We started from an 88-residue helical minibinder that rested its second and third helices against bacterial 50S ribosomal protein L29. Every structure here was predicted, and every outcome came from scoring a modelled interface, with nothing measured.

The target: MSRFIGGSAGAMAREIAEGFIIVTQNTLRRFTPEELRQLQFEIDKLLTALRAEQSPTDDPLTVQKRNRKISRLTQVTQIVQTLLQQRRG

The starting design: SLKRFLKILRELKKLLLRFAAAAEGADDVYEQIMQFFDNVEEDAEEDEEHRRRAKRRAAQYLEEFAEHIPDEEDKQKFIEEYRAILSQ

Predicted structure:
């Protein structure tokens, strides 16, 4: 049915941001290039939303939590792009 | 509570270490679970809903680890113990 952990690409991306899903190259090895692009699309949506939430008046804890989410999504982006490059997709 | 949640995480880490030698081909899952524990400790907040979600995800990871324990008695002991820890 769905190869995406969490039931959909959007759900998987949200769980990655919250730190509940840890992605390795092995996690994504069986994903098709189309599935990898779907995951990347959802990750990019979350990154855009998270960066739009930034405010100079945010307290330090809010900044740290947002930065951790961005870091987790960016790390998975690197894995996705590496796999897409290896597959010429 | 936060204090109880952190105790649960410590106990789960100890349990995972005790059964690491009993598992086969589990290096990736073990590393994922240890990283997951690190993430939920960093985000250990007073929000009880987040901690409940973390406990549910922990159970899923620990069940996956159990599938790597070939000895049925060791597997069942691991399952019974992690469920007992999570039910605190």
């Amino acid at each position: 049915m769905s190869r995406f952990i969490g039931g959909s690409a959007g759900a998987m991306a949200r769980e990655i941001a919250e730190g509940f899903i840890i992605v390795t190259q092995n996690t994504l090895r069986r994903f098709t290039p189309e599935e990898l692009r779907q995951l990347q699309f959802e990750i990019d949506k979350l990154l855009t939303a998270l960066r739009a939430e930034q405010s100079p008046t945010d307290d330090p804890l809010t900044v740290q939590k947002r930065n951790r989410k961005i870091s987790r999504l960016t790390q998975v982006t690197q894995i996705v792009q590496t796999l897409l490059q290896q597959r010429r997709g | 509570s936060l204090k109880r949640f952190l105790k649960i995480l410590r106990e789960l880490k100890k349990l995972l270490l005790r059964f690491a030698a009993a598992a086969e081909g589990a290096d990736d899952v073990y590393e994922q679970i240890m990283q997951f524990f690190d993430n939920v400790e960093e985000d250990a907040e007073e929000d009880e809903e987040h901690r409940r979600r973390a406990k549910r995800r922990a159970a899923q990871y620990l069940e996956e680890f159990a599938e790597h324990i070939p000895d049925e008695e060791d597997k069942q002991k691991f399952i019974e113990e992690y469920r007992a820890i999570l039910s605190q």

The binder gathered F36, V40, H50, R53, A54 and R57 around F20, in a target loop. Binder Q32, N39 and Y61 hydrogen-bonded to that loop's backbone. On the flanks, binder E42 and D43 met target R68 and R72, while binder R53 and R57 paired with target glutamates.

## Round 1

Q to F at position 32, with E to D at position 42, ranked lower than the start. Phenylalanine still touched target I22 but could not make glutamine's hydrogen bonds to the I22 backbone and T27. The shorter aspartate lost the salt bridge to target R72. Either loss could have mattered.

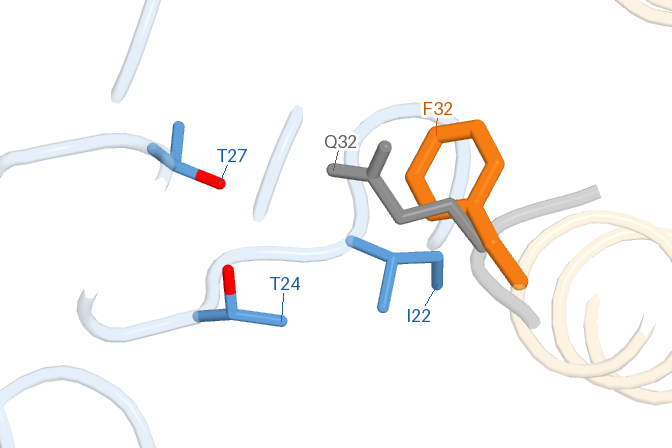
Q to F at position 32, with the old side chain gray, the new one orange, and target I22, T24 and T27 blue. Only one of the repeated predictions is pictured each time, with dashes for its possible hydrogen bonds; the text goes by what most predictions agree on, which may be fewer bonds.

## Round 2

A to V at position 54 scored about level with the start and was not kept. Valine lay against target F20 as alanine had, suggesting room for a little extra bulk.

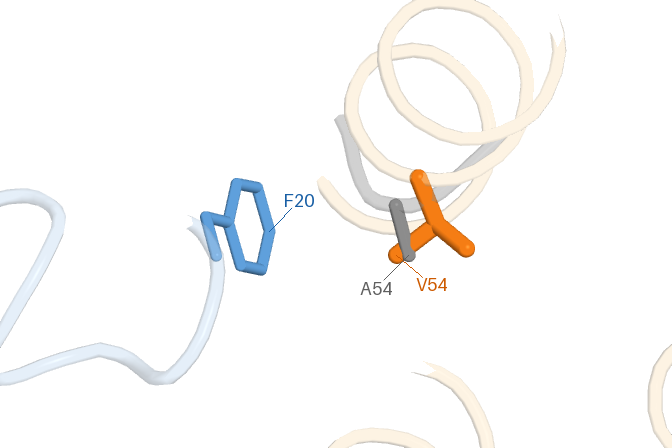
A to V at position 54, beside target F20.

## Round 3

Together, F to W at position 36 and Y to W at position 61 ranked far lower than the start. The original rings had both contacted the target loop, but this binder could not be placed reliably, so crowding by the tryptophans remained only a guess.

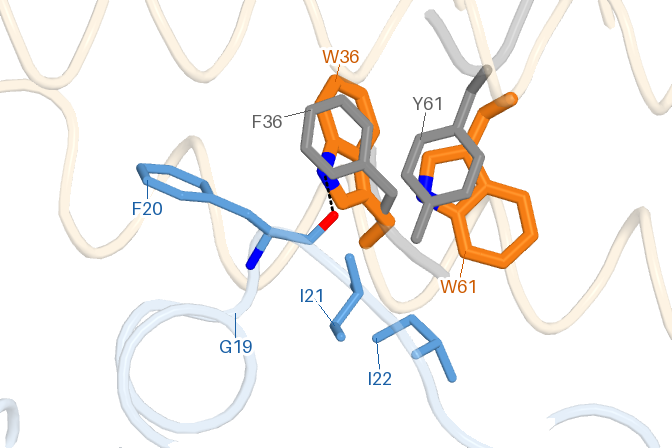
F to W at position 36 and Y to W at position 61, with target G19 through I22.

## Round 4

D to Y at position 28 and E to W at position 45 scored below the start. Tyrosine gave up aspartate's faint contact with target N26. Tryptophan reached target K65, but binder A54 and R57 came away from target F20, perhaps a poor trade of central packing for peripheral contact.

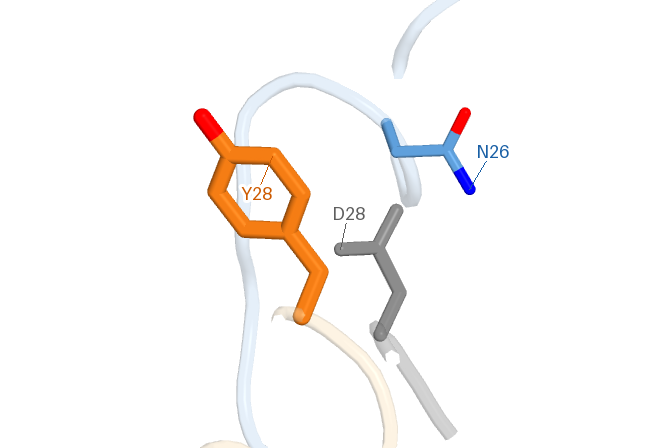
D to Y at position 28, with target N26.

## Round 5

H to Y at position 50 ranked higher and became the best design so far. Like histidine, tyrosine leaned on target F20, and it added a hydrogen bond to the backbone of target E18, plausibly through its far-reaching hydroxyl. Elsewhere, binder E42 gained a salt bridge to target R68, while binder R53 lost one to target E15.

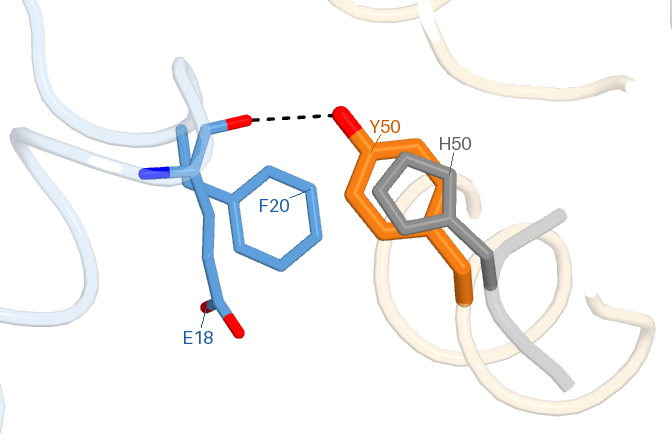
H to Y at position 50, with target E18 and F20.

## Round 6

Next came E to Y at position 45 and A to L at position 54, which scored far below the new best. Position 45 lost its glancing contact with target L61. Leucine still met target F20, but binder V40 no longer did, and binder Y50 and R53 lost their bonds to target E18. Leucine may have been too large for this spot.

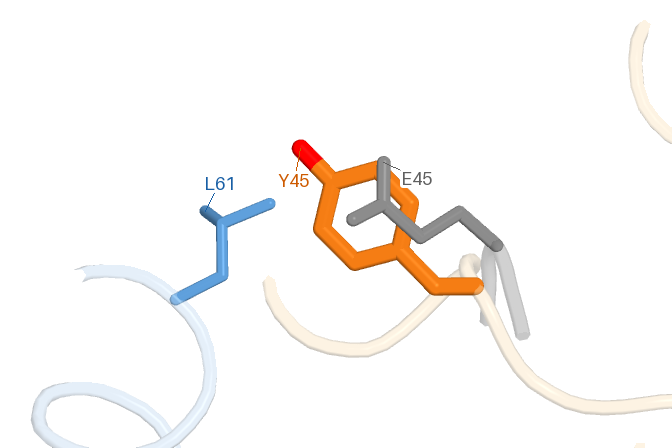
E to Y at position 45, with target L61.

## Round 7

N to Q at position 39, with E to F at position 45, was predicted to destabilize the complex. Glutamine kept the hydrogen bond to the target G19 backbone, but its packing moved from target G19 and R72 to I22. Phenylalanine found no lasting partner, and the salt bridge from binder E42 to target R68 disappeared.

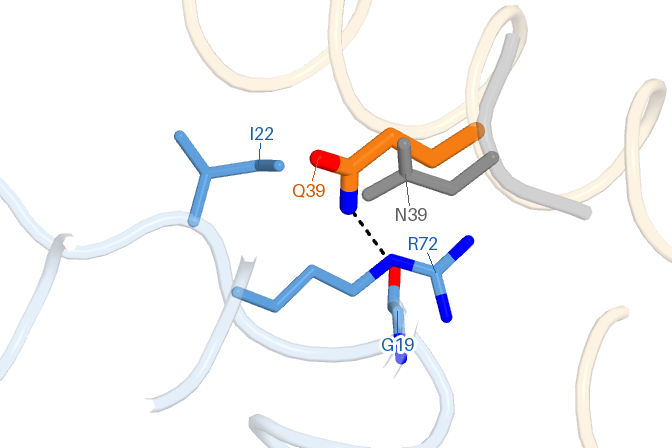
N to Q at position 39, with target G19, I22 and R72.

## Round 8

D to T at position 43 and A to Y at position 54 were far inferior by the score. Neutral threonine could not replace aspartate's salt bridges to target R68 and R72, and tyrosine only grazed target F20, where alanine had sat snugly. Charge pairing and packing suffered together, so neither mutation could be singled out.

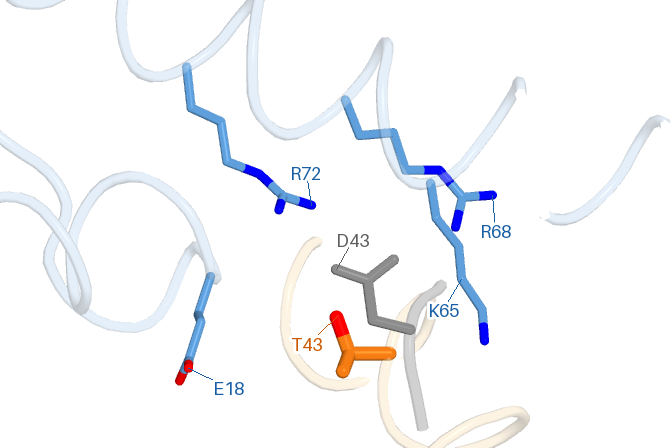
D to T at position 43, with target E18, K65, R68 and R72.

## Round 9

With Q to A at position 32 and A to I at position 54, the design ranked far lower. No trustworthy arrangement of the complex emerged, leaving no new contacts to read. Alanine lacked the amide that had bonded to target I22 and T27, and isoleucine may have crowded target F20.

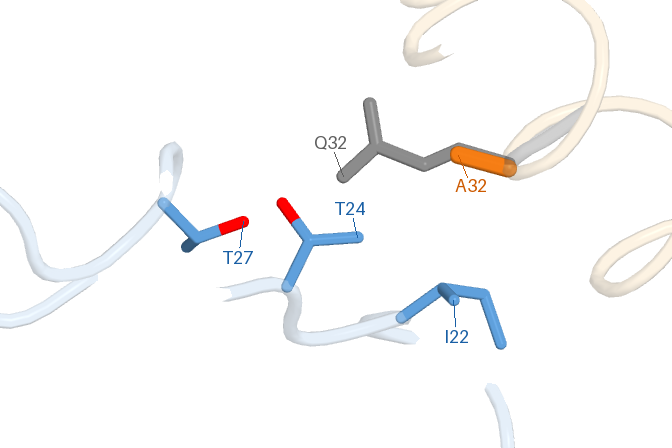
Q to A at position 32, with target I22, T24 and T27.

## Round 10

D to E at position 28 and F to M at position 36 scored above the best design so far, and both were carried forward alongside Y50. Where aspartate had made no steady contact, the longer glutamate hydrogen-bonded to target T24 and N26. Flexible methionine kept phenylalanine's contact with target F20 and also reached I22. The gain belonged to the pair, since neither was tried alone.

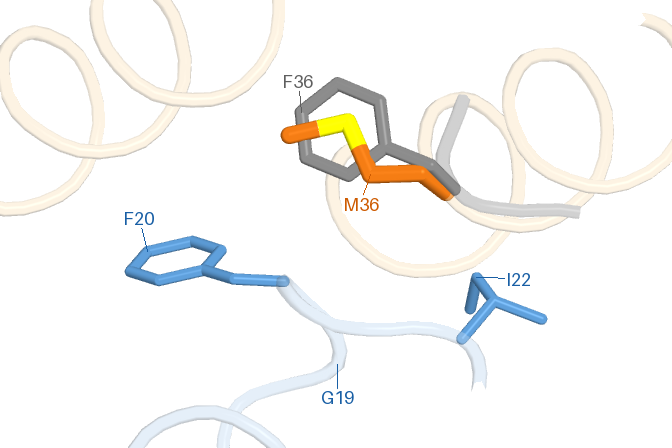
F to M at position 36, with target G19, F20 and I22.

## Round 11

L to I at position 17 left the ranking essentially unchanged and was set aside. Neither side chain engaged the target from this site in the first helix.

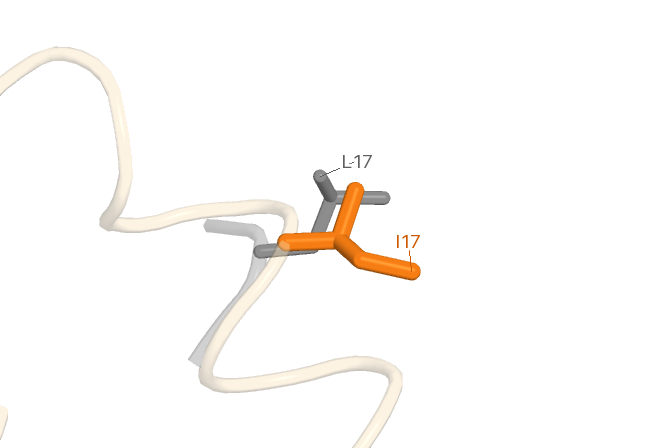
L to I at position 17, with no target residue close enough to draw.

## Round 12

Q to E at position 32 ranked lower than the best design so far. Glutamate still touched target I22, but the hydrogen bonds to the I22 backbone and T27 vanished, as did binder E28's bond to target N26. Glutamate is about the size of glutamine, but charged and unable to donate a hydrogen bond, which suggested that the amide itself mattered.

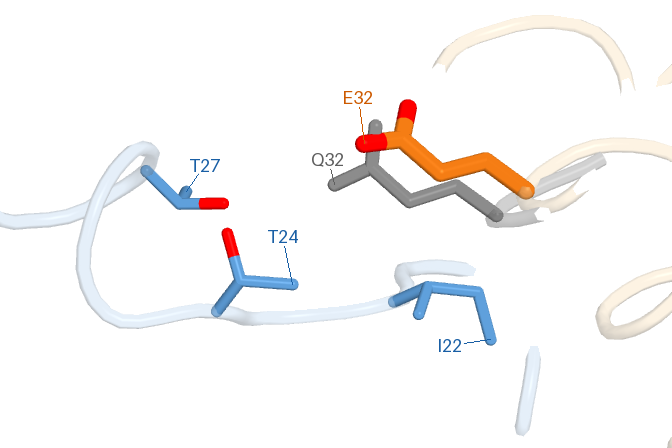
Q to E at position 32, with target I22, T24 and T27.

## Round 13

Y to M at position 82 scored about the same and was not adopted. This fourth-helix position had no lasting target contact before or after.

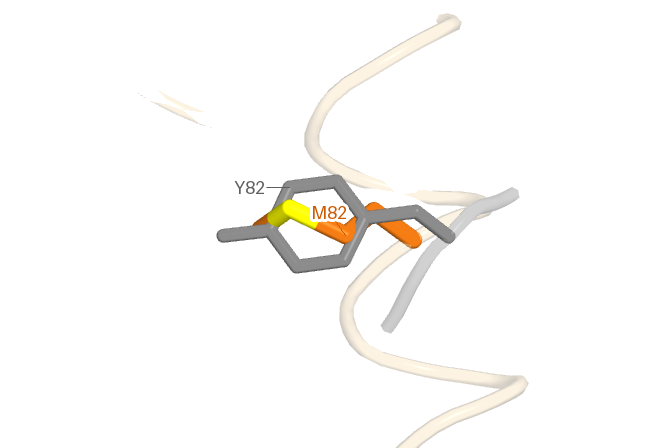
Y to M at position 82, with no target residue near enough to show.

## Round 14

Q to Y at position 32, with E to Y at position 42, was predicted to destabilize the complex greatly. Binder Y32 stayed against target I22 but lost glutamine's hydrogen bonds. Binder Y42 touched target R68 and gained a backbone hydrogen bond to it, but the salt bridge was gone. Rings appeared to be poor substitutes for these polar pairings.

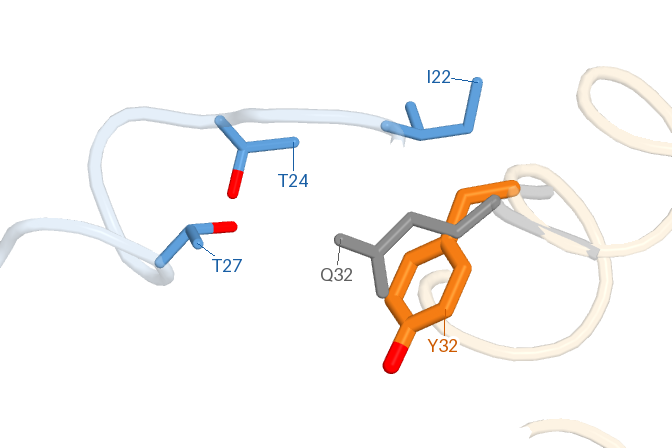
Q to Y at position 32, with target I22, T24 and T27.

## Round 15

G to N at position 25 and E to D at position 63 ranked about even with the best design so far, which stayed in place. These sites, in a loop and the third helix, made no steady target contact in either form.

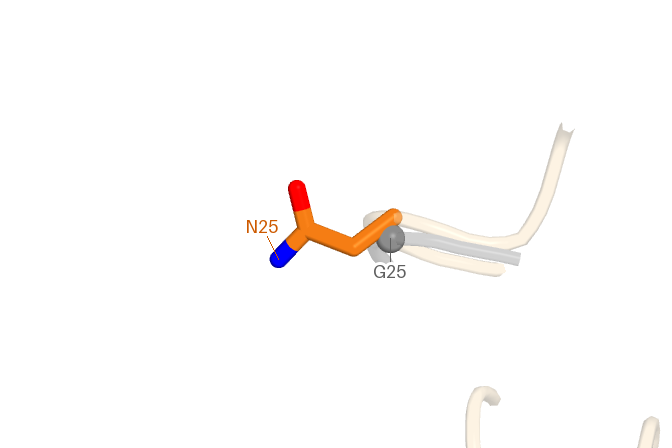
G to N at position 25, with no target residue within drawing range.

## Round 16

M to N at position 36 scored far below the best design so far. Asparagine hydrogen-bonded to the backbone of target G19 and F20 and still touched I22, but gave up methionine's packing against F20. The new bonds probably could not repay the lost hydrophobic contact and the cost of burying a polar group.

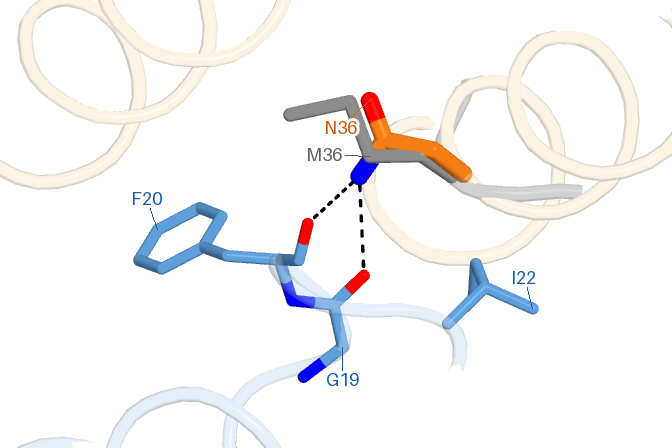
M to N at position 36, with target G19, F20 and I22.

## What the predictions favored

The overall best came from round 10 and ranked far higher than the start. It carried D to E at position 28, F to M at position 36 and H to Y at position 50.

Its sequence: SLKRFLKILRELKKLLLRFAAAAEGADEVYEQIMQMFDNVEEDAEEDEEYRRRAKRRAAQYLEEFAEHIPDEEDKQKFIEEYRAILSQ

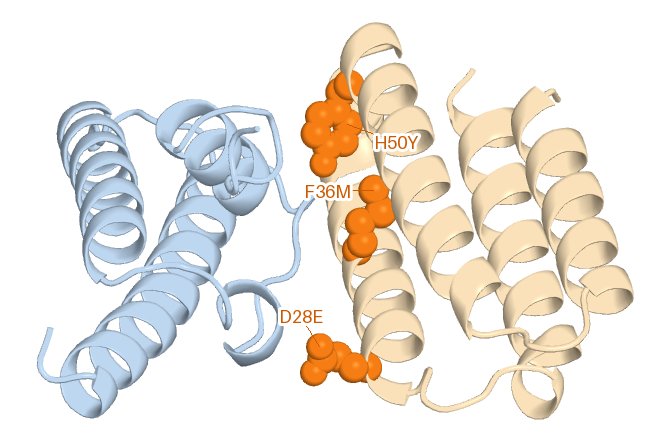
The whole final complex, with the target pale blue, the binder pale orange and side chains that differ from the start as orange spheres.

The predictions favored a close wrap around target F20 and I22: hydrophobic methionine at binder position 36, a small residue at 54 and tyrosine at 50, supported by Q35 and V40. Y50 kept its packing in the final model, though not its hydrogen bond to target E18.

Around that core, they favored polar groups of suitable reach: binder Q32, N39 and Y61 for the target loop's backbone, and E28 for target T24 and N26. Acidic binder residues at 42 and 43 answered the target's R68 and R72 patch, while binder R53 and R57 paired with target E18 and E15.

They argued against replacing Q32 or putting polar asparagine at 36. Less directly, since those mutations came in pairs, they also disfavored exceeding valine's size at 54, removing the charge at 42 or 43, and adding aromatics at 45. The mutations tried away from the interface made little difference.